# Changing a nanobody against a Rothia acyl carrier protein

The target was an acyl carrier protein from Rothia, with this sequence: MSLDQLKELLASYLPQGSQDLDPFSSIFDAGLDSMGAFLLLDDLAAAGYQIEFTDFVAHPTLQFLREATA

The starting nanobody, numbered sequentially along its chain, was: QVQLQESGGGLVQAGGSLRLSCAASGGTAIILALAWFRQAPGKAREFAAGIEWSDGSTDYEDSVKGRFTISRDNAKNTMYLQMNSLKPEDTAVYYCAAMAKYYDDDEDRERYSIYWGKGTQVTVSS

Predicted structure:
Amino acid sequence: MSLDQLKELLASYLPQGSQDLDPFSSIFDAGLDSMGAFLLLDDLAAAGYQIEFTDFVAHPTLQFLREATA
Amino acid sequence: QVQLQESGGGLVQAGGSLRLSCAASGGTAIILALAWFRQAPGKAREFAAGIEWSDGSTDYEDSVKGRFTISRDNAKNTMYLQMNSLKPEDTAVYYCAAMAKYYDDDEDRERYSIYWGKGTQVTVSS
Repeated sequence: MSLDQLKELLASYLPQGSQDLDPFSSIFDAGLDSMGAFLLLDDLAAAGYQIEFTDFVAHPTLQFLREATA
Repeated sequence: QVQLQESGGGLVQAGGSLRLSCAASGGTAIILALAWFRQAPGKAREFAAGIEWSDGSTDYEDSVKGRFTISRDNAKNTMYLQMNSLKPEDTAVYYCAAMAKYYDDDEDRERYSIYWGKGTQVTVSS
């Protein structure tokens, strides 16, 4: 998935939206909580991308998600 | 590690109410969030309502806001869904889901997993 597609997916899970997200900064620092992370990974699973939750917590960035969904 | 037991589903007429329960048990896992998902016939599973365990904040899918209320009993690791003003469109299997963390002794680190219940059928007749 592109960075723009990932930002669109994340926008509803972040208090300030996703437009200013740096690809290498922590999405948790942008306000993603446990429920938001749960919903994000469930959305990605529905799209056919299986991401280990532990791996996302270790690398909570748009760059990691782009690589995991390539 | 975590086992989830749903209850409270059934058949109800439109405009009626049901209360679902989800009890979480098992292991040394720490619950981070609990949620209700639903799957209507021929549709993908979708989020309905959820609760962040740390601060009790709640979130609702737009079509259920104002009609559904999620609540919890922290001491029992149990979540409830009060469903009011039910519509035929609410007909679905309702699944309890949990995000939890646990310490993996073999890998000497925390791990995170999502656990799913078996589901409970809710049918709303017109």

All the structures and binding outcomes described here were predicted by a model, and none was measured.

## Trial 1: Y112->K

Y112->K, in the binder's CDR3, ranked better than the starting design and became the reference. The tyrosine had lain against target F53, T54 and V57, with a backbone hydrogen bond to T54. The lysine gave these up and rested against target F28.

Other contacts moved too. Binder A35 switched from target M35 to F38, framework F37 left target D42 and reached F53, and framework F47 picked up target M35 as binder A33 loosened from it. The benefit may have come from this reseating, with a slender, flexible side chain allowing a fit that the ring had not.

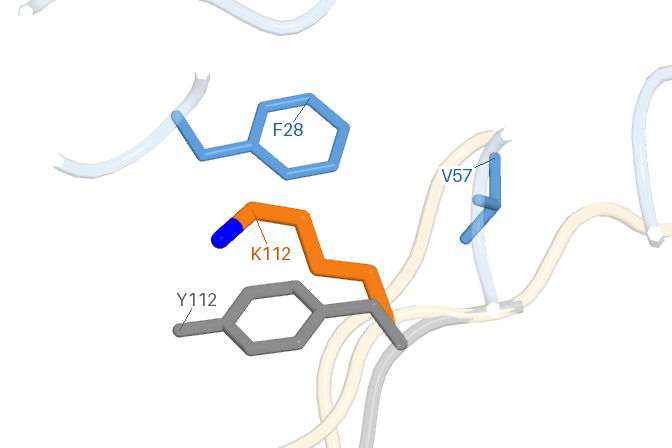
Y112->K near target F28 and V57, with the old binder laid onto the new pose, the old side chain in gray, the new one in orange and target residues in blue. Only one of the repeated predictions is pictured each time, with dashes for its possible hydrogen bonds; only those that persist from model to model count as bonds in the text.

## Trial 2: L32->F, A35->T and I114->D

The combination of L32->F and A35->T in CDR1 with I114->D in CDR3 ranked far worse than the reference. The model could not place this variant with confidence. In the reference, binder L32 grazed target S34, A35 sat against target F38, and I114 covered target F38, F53 and T54. A carboxylate would be costly to bury between those phenylalanines, but the two enlargements in CDR1 could also have been responsible.

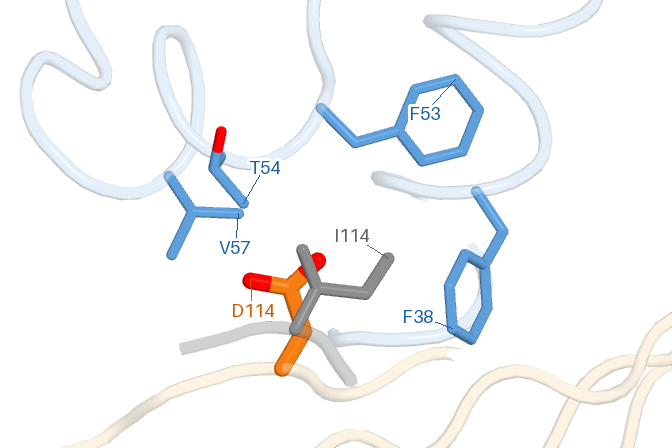
I114->D beside target F38, F53, T54 and V57, with the variant laid onto the earlier design's pose.

## Trial 3: M99->F, E107->D and I114->V

Three CDR3 changes, M99->F, E107->D and I114->V, together ranked worse. Binder M99 had touched target S34, F38 and V57, and the phenylalanine kept these while adding F28 and A37. The shorter valine at 114 held on to target F53 but lost F38 and T54. Neither acid at 107 made a lasting contact. Thinner packing at 114 or an awkwardly rigid ring at 99 could explain the decline, and the trial did not separate them.

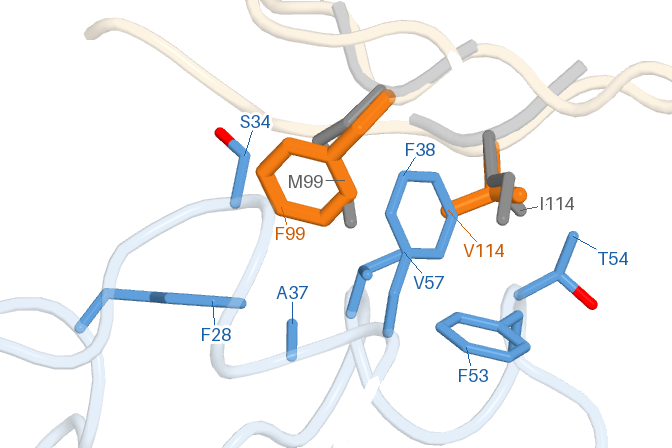
M99->F and I114->V among target F28, S34, A37, F38, F53, T54 and V57.

## Trial 4: A33->G

With A33->G in CDR1, the design ranked about the same, and the reference kept its alanine. That methyl-bearing residue had only brushed target S34, M35 and F38, and glycine still brushed S34 and F38. Binder E52 gained hydrogen bonds to target S34, including its backbone, while binder M99 exchanged target F38 and V57 for F28. A closer polar fit seems to have been offset by altered hydrophobic packing.

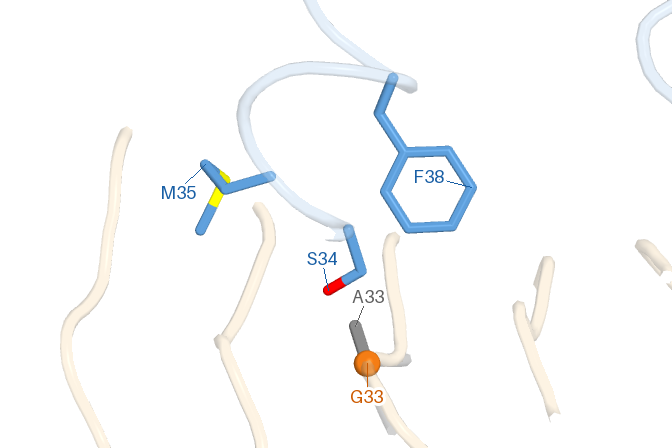
A33->G next to target S34, M35 and F38.

## Trial 5: L32->V, A33->L and D59->Y

L32->V and A33->L in CDR1, made with D59->Y in CDR2, ranked far worse. No reliable pose emerged. Binder L32 and A33 had both been at the edge of contact with target S34, and D59 had lain against target M35 and L39. Leucine at 33 and tyrosine at 59 each added considerable bulk facing M35, so crowding was plausible, though no single change could be blamed.

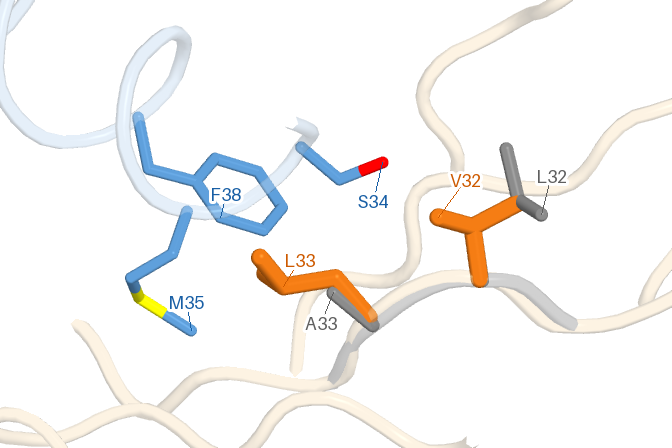
A33->L and L32->V near target S34, M35 and F38, with the variant laid onto the earlier design's pose.

## Trial 6: K101->R

The CDR3 change K101->R ranked worse than the reference. Both side chains are positive, and neither made a persistent contact with the target. The contacts did not explain this result.

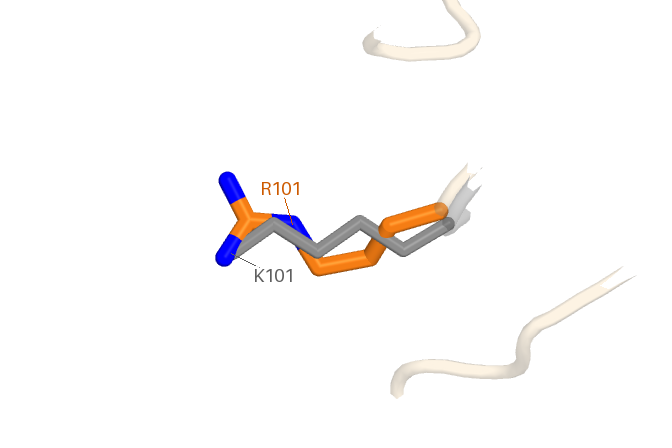
K101->R, with no target residue close enough to be drawn.

## Trial 7: A33->V

A33->V left the design ranking far worse. Valine pressed against target S34, M35 and F38, which alanine had merely skimmed, and binder A97 in CDR3 lost its contact with F38. The branched side chain probably acted as a wedge, making contacts of its own while holding the neighboring binder surface away from the target.

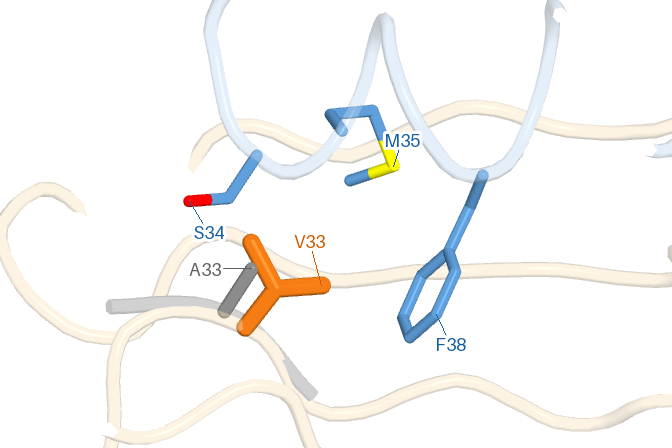
A33->V against target S34, M35 and F38.

## Trial 8: K112->W

Next came K112->W, which ranked worse. Tryptophan left target F28 and took up the original tyrosine's contacts with F53, T54 and V57, including the backbone hydrogen bond to T54. Much of the starting arrangement returned with it: binder F37 went back from target F53 to D42, A35 lost target F38, and F47 lost target M35. Although binder A33 regained target M35 and E52 bonded to the backbone of target S34, a large aromatic at 112 appeared to favor the poorer seating.

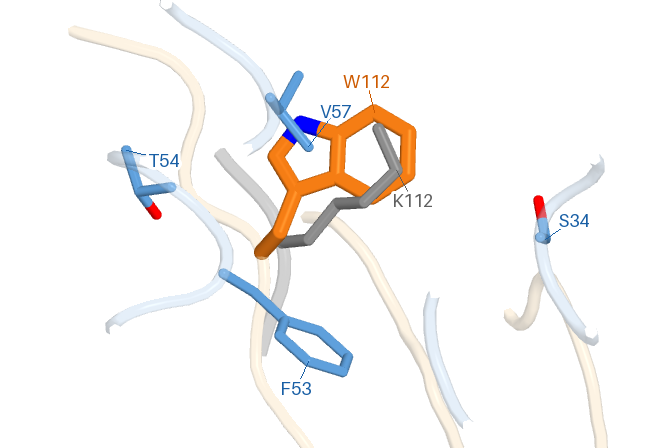
K112->W near target S34, F53, T54 and V57, with the old binder laid onto the new pose.

## Trial 9: G50->Q

The variant carrying G50->Q in CDR2 ranked far worse. Binder G50 had been in slight contact with target M35, and with glutamine there the model found no convincing complex. The absence of a side chain probably left room for the methionine, and a long polar group would have competed for that space.

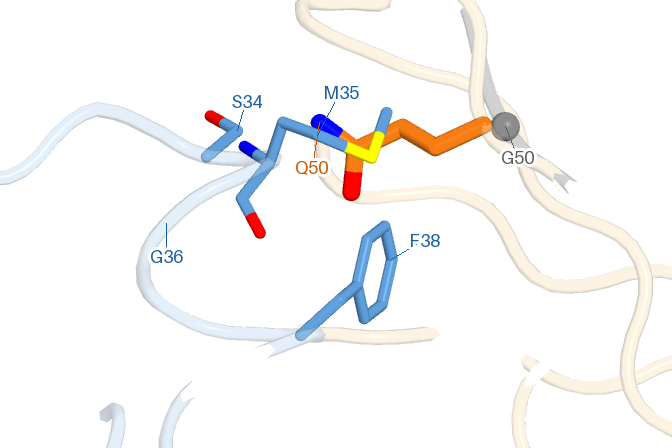
G50->Q near target S34, M35, G36 and F38, with the variant laid onto the earlier design's pose.

## Trial 10: M99->L

M99->L, in CDR3, ranked far worse. Leucine kept target S34 and F38 but no longer reached V57, and binder A33 came into firmer contact with target S34 and F38. Losing V57 was unlikely to be the whole cause, since M99 had lost it in trial 4 at no overall cost. Methionine's unbranched, flexible chain may follow this surface better than a branched leucine or a stiff ring.

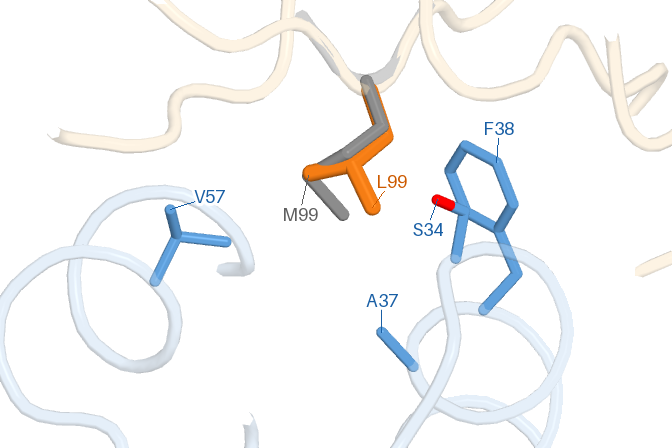
M99->L among target S34, A37, F38 and V57.

## Trial 11: L32->F

Tried alone, L32->F ranked far worse than the reference. The leucine had only a glancing contact with target S34, yet the phenylalanine variant had no dependable pose. So slight a contact did not explain the effect, and the ring may instead have disturbed the shape of CDR1. This change would have been enough to account for trial 2, leaving the effects of A35->T and I114->D unresolved.

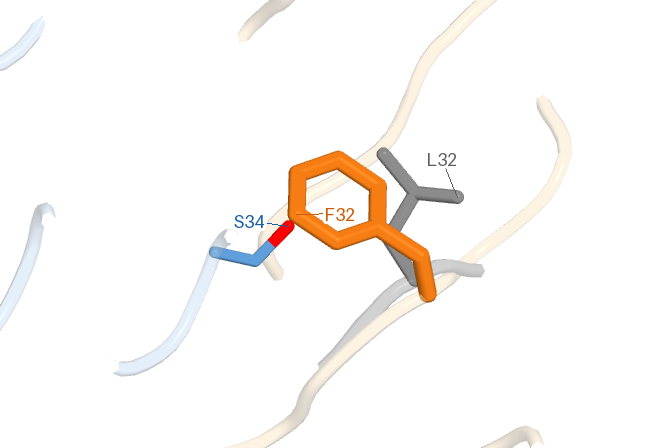
L32->F beside target S34, with the variant laid onto the earlier design's pose.

## Trial 12: A33->G, L34->F and W53->V

A33->G and L34->F in CDR1, together with W53->V in CDR2, ranked better, and all three joined K112 in the new reference. Binder G33 lightly touched target S34 and F38, position 34 shifted its faint contact from target M35 to F38, and neither tryptophan nor valine at binder position 53 engaged the target steadily.

The backbone of binder L32 now formed a hydrogen bond to target S34. As in trial 4, binder E52 gained hydrogen bonds to that serine and its backbone, and M99 lost target F38 and V57. Since glycine alone had been neutral, the improvement presumably needed one or both of the other changes, perhaps to settle the loops around target S34.

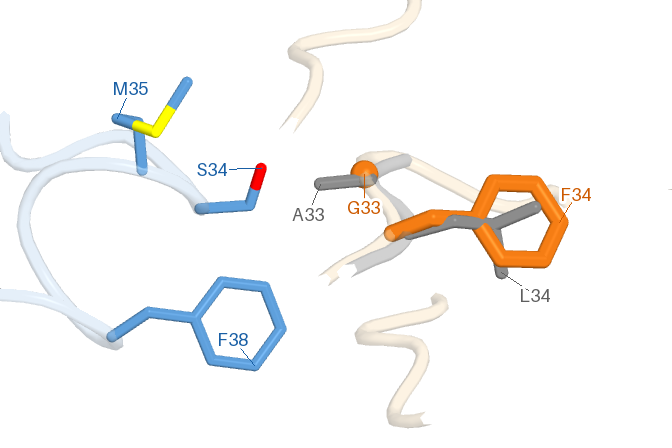
A33->G and L34->F near target S34, M35 and F38.

## Trial 13: G33->L

On this new reference, G33->L ranked far worse. The glycine's light contacts with target S34 and F38 gave way to a complex that could not be modelled confidently. This agreed with the valine result and suggested that the gap facing the target had room for little more than a methyl group.

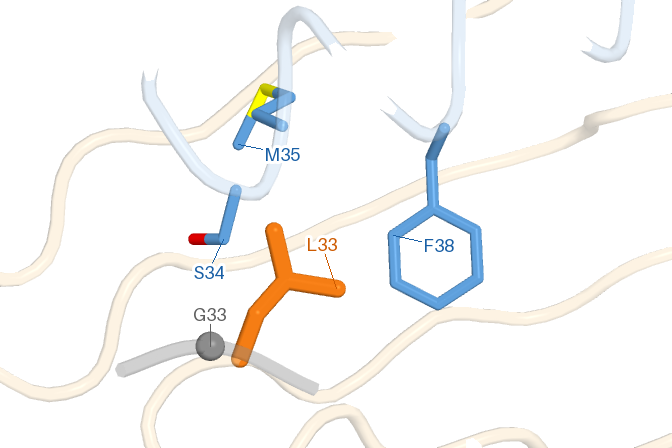
G33->L next to target S34, M35 and F38.

## Trial 14: I51->T

The ranking stayed about level with I51->T in CDR2, and the change was not kept. Isoleucine and threonine both just brushed target M35. Both branch at the beta carbon, and the position apparently contributed too little to the interface for the added polarity to matter.

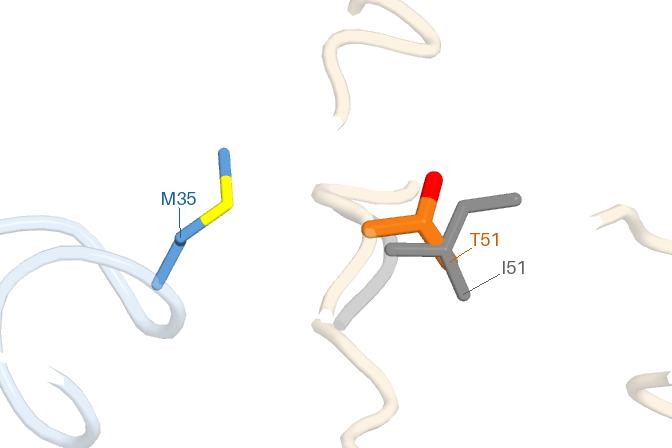
I51->T near target M35.

## Trial 15: L32->K, G50->L and E52->I

Made together, L32->K, G50->L and E52->I ranked far worse. The binder's placement became uncertain. In the reference, binder L32 hydrogen-bonded through its backbone to target S34, and G50 bordered target M35. Binder E52 lay against target D33, despite their like charges, and hydrogen-bonded to target S34 and the backbone of S34 and M35.

Isoleucine would remove that repulsion but could not make those side-chain hydrogen bonds. Positions 32 and 50 had each proved sensitive already, however, so the loss could not be assigned to position 52.

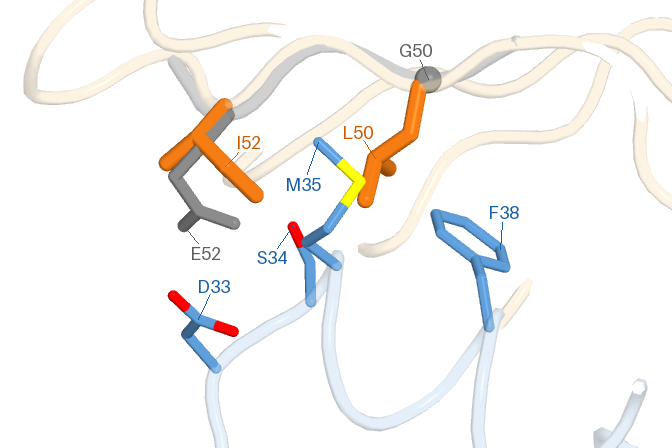
E52->I and G50->L near target D33, S34, M35 and F38, with the variant laid onto the earlier design's pose.

## Trial 16: K112->H

K112->H ranked better and was carried forward as the reference. Histidine kept the lysine's contact with target F28 and added V57, which binder I114 relinquished. Binder M99 also recovered target F38. The compact ring seemed able to lie against both F28 and V57 without forcing the seating seen with the larger tyrosine and tryptophan.

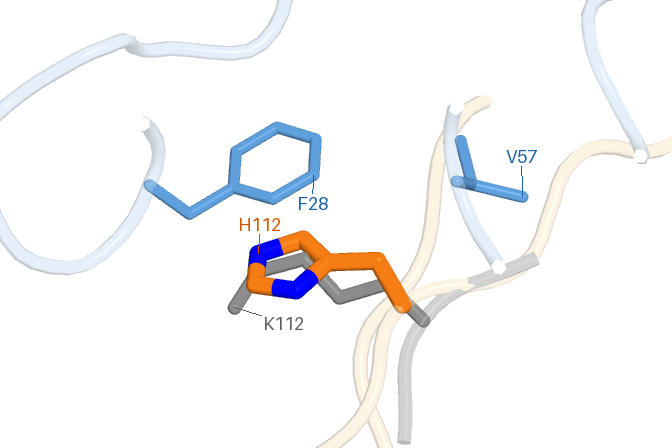
K112->H by target F28 and V57.

## Trial 17: G50->N

With G50->N, the design ranked far worse. Asparagine made fuller contact with target M35 than glycine had, but framework F47 lost both target M35 and F38. The small amide apparently displaced more useful aromatic packing. Together with the glutamine result, this suggested that the space at binder position 50 was best left empty.

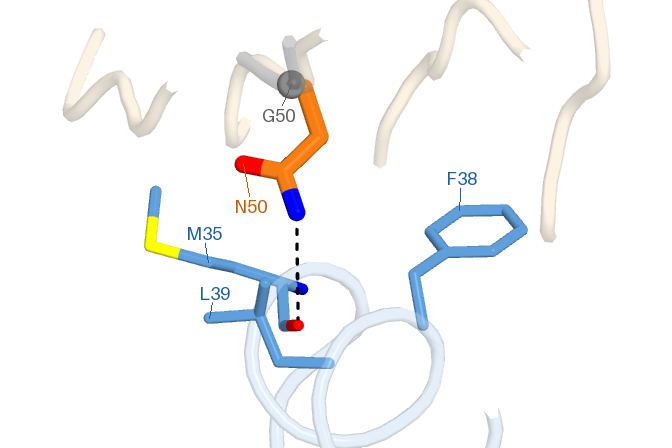
G50->N near target M35, F38 and L39.

## Trial 18: A29->D

A29->D in CDR1 ranked about the same as the reference, which stayed as it was. Neither residue held a contact with the target. Binder R111 gained a hydrogen bond to the backbone of target A58, without any evident benefit. Position 29 seemed far enough from the interface to tolerate a charge.

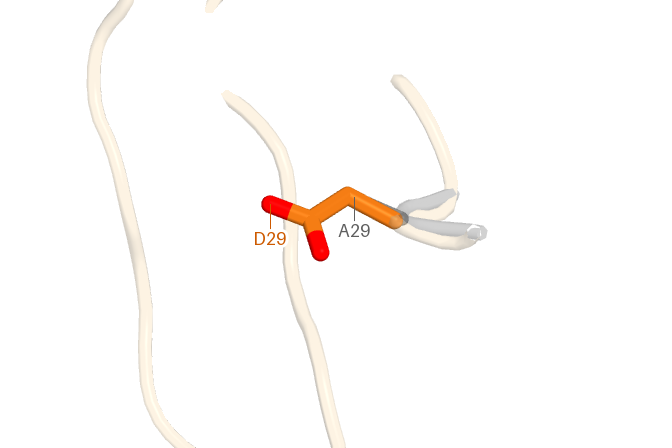
A29->D, with no target residue close enough to be drawn.

## The final design

The best design came from trial 16 and differed from the start by A33->G, L34->F, W53->V and Y112->H. It ranked far better than the starting nanobody, and its interface was predicted with confidence.

Its sequence was: QVQLQESGGGLVQAGGSLRLSCAASGGTAIILGFAWFRQAPGKAREFAAGIEVSDGSTDYEDSVKGRFTISRDNAKNTMYLQMNSLKPEDTAVYYCAAMAKYYDDDEDRERHSIYWGKGTQVTVSS

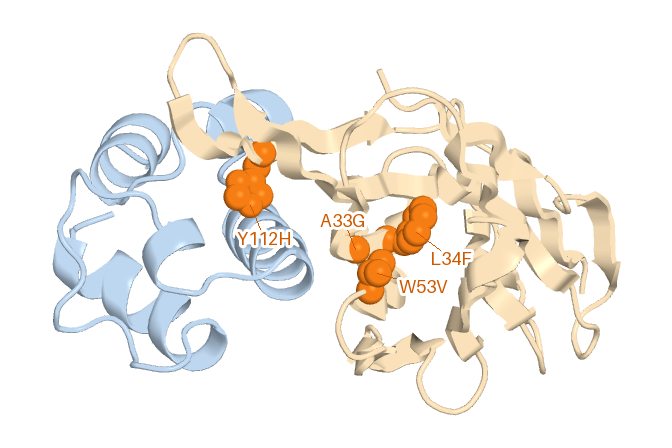
The whole final complex, with the target in pale blue, the binder in pale orange and the side chains that differ from the start as orange spheres.

## What this target wants from a binder

The predictions favored broad hydrophobic coverage of a mostly helical surface centered on target F38. Binder A35, F37, F47, A97, M99 and I114 all met that ring, while F37, I114 and framework W116 covered target F53. Binder F47 also spanned target M35, L39 and D42, with a backbone hydrogen bond to D42, and binder D59 lay against M35. At the polar edge, binder E52 hydrogen-bonded to target S34 and the backbone of S34 and M35. Several of these binder residues were never changed alone, so their importance rested on the modelled structure.

The clearest preferences concerned size and shape. The model favored glycine or alanine at binder position 33, glycine at 50, leucine over phenylalanine at 32, and flexible methionine at 99. At 112 it preferred histidine against target F28 and V57, then lysine, over the large aromatics. The changes to avoid were chiefly those that added bulk facing target S34, M35 and F38, where new contacts at positions 33 and 50 came with lost packing nearby and much poorer predicted binding.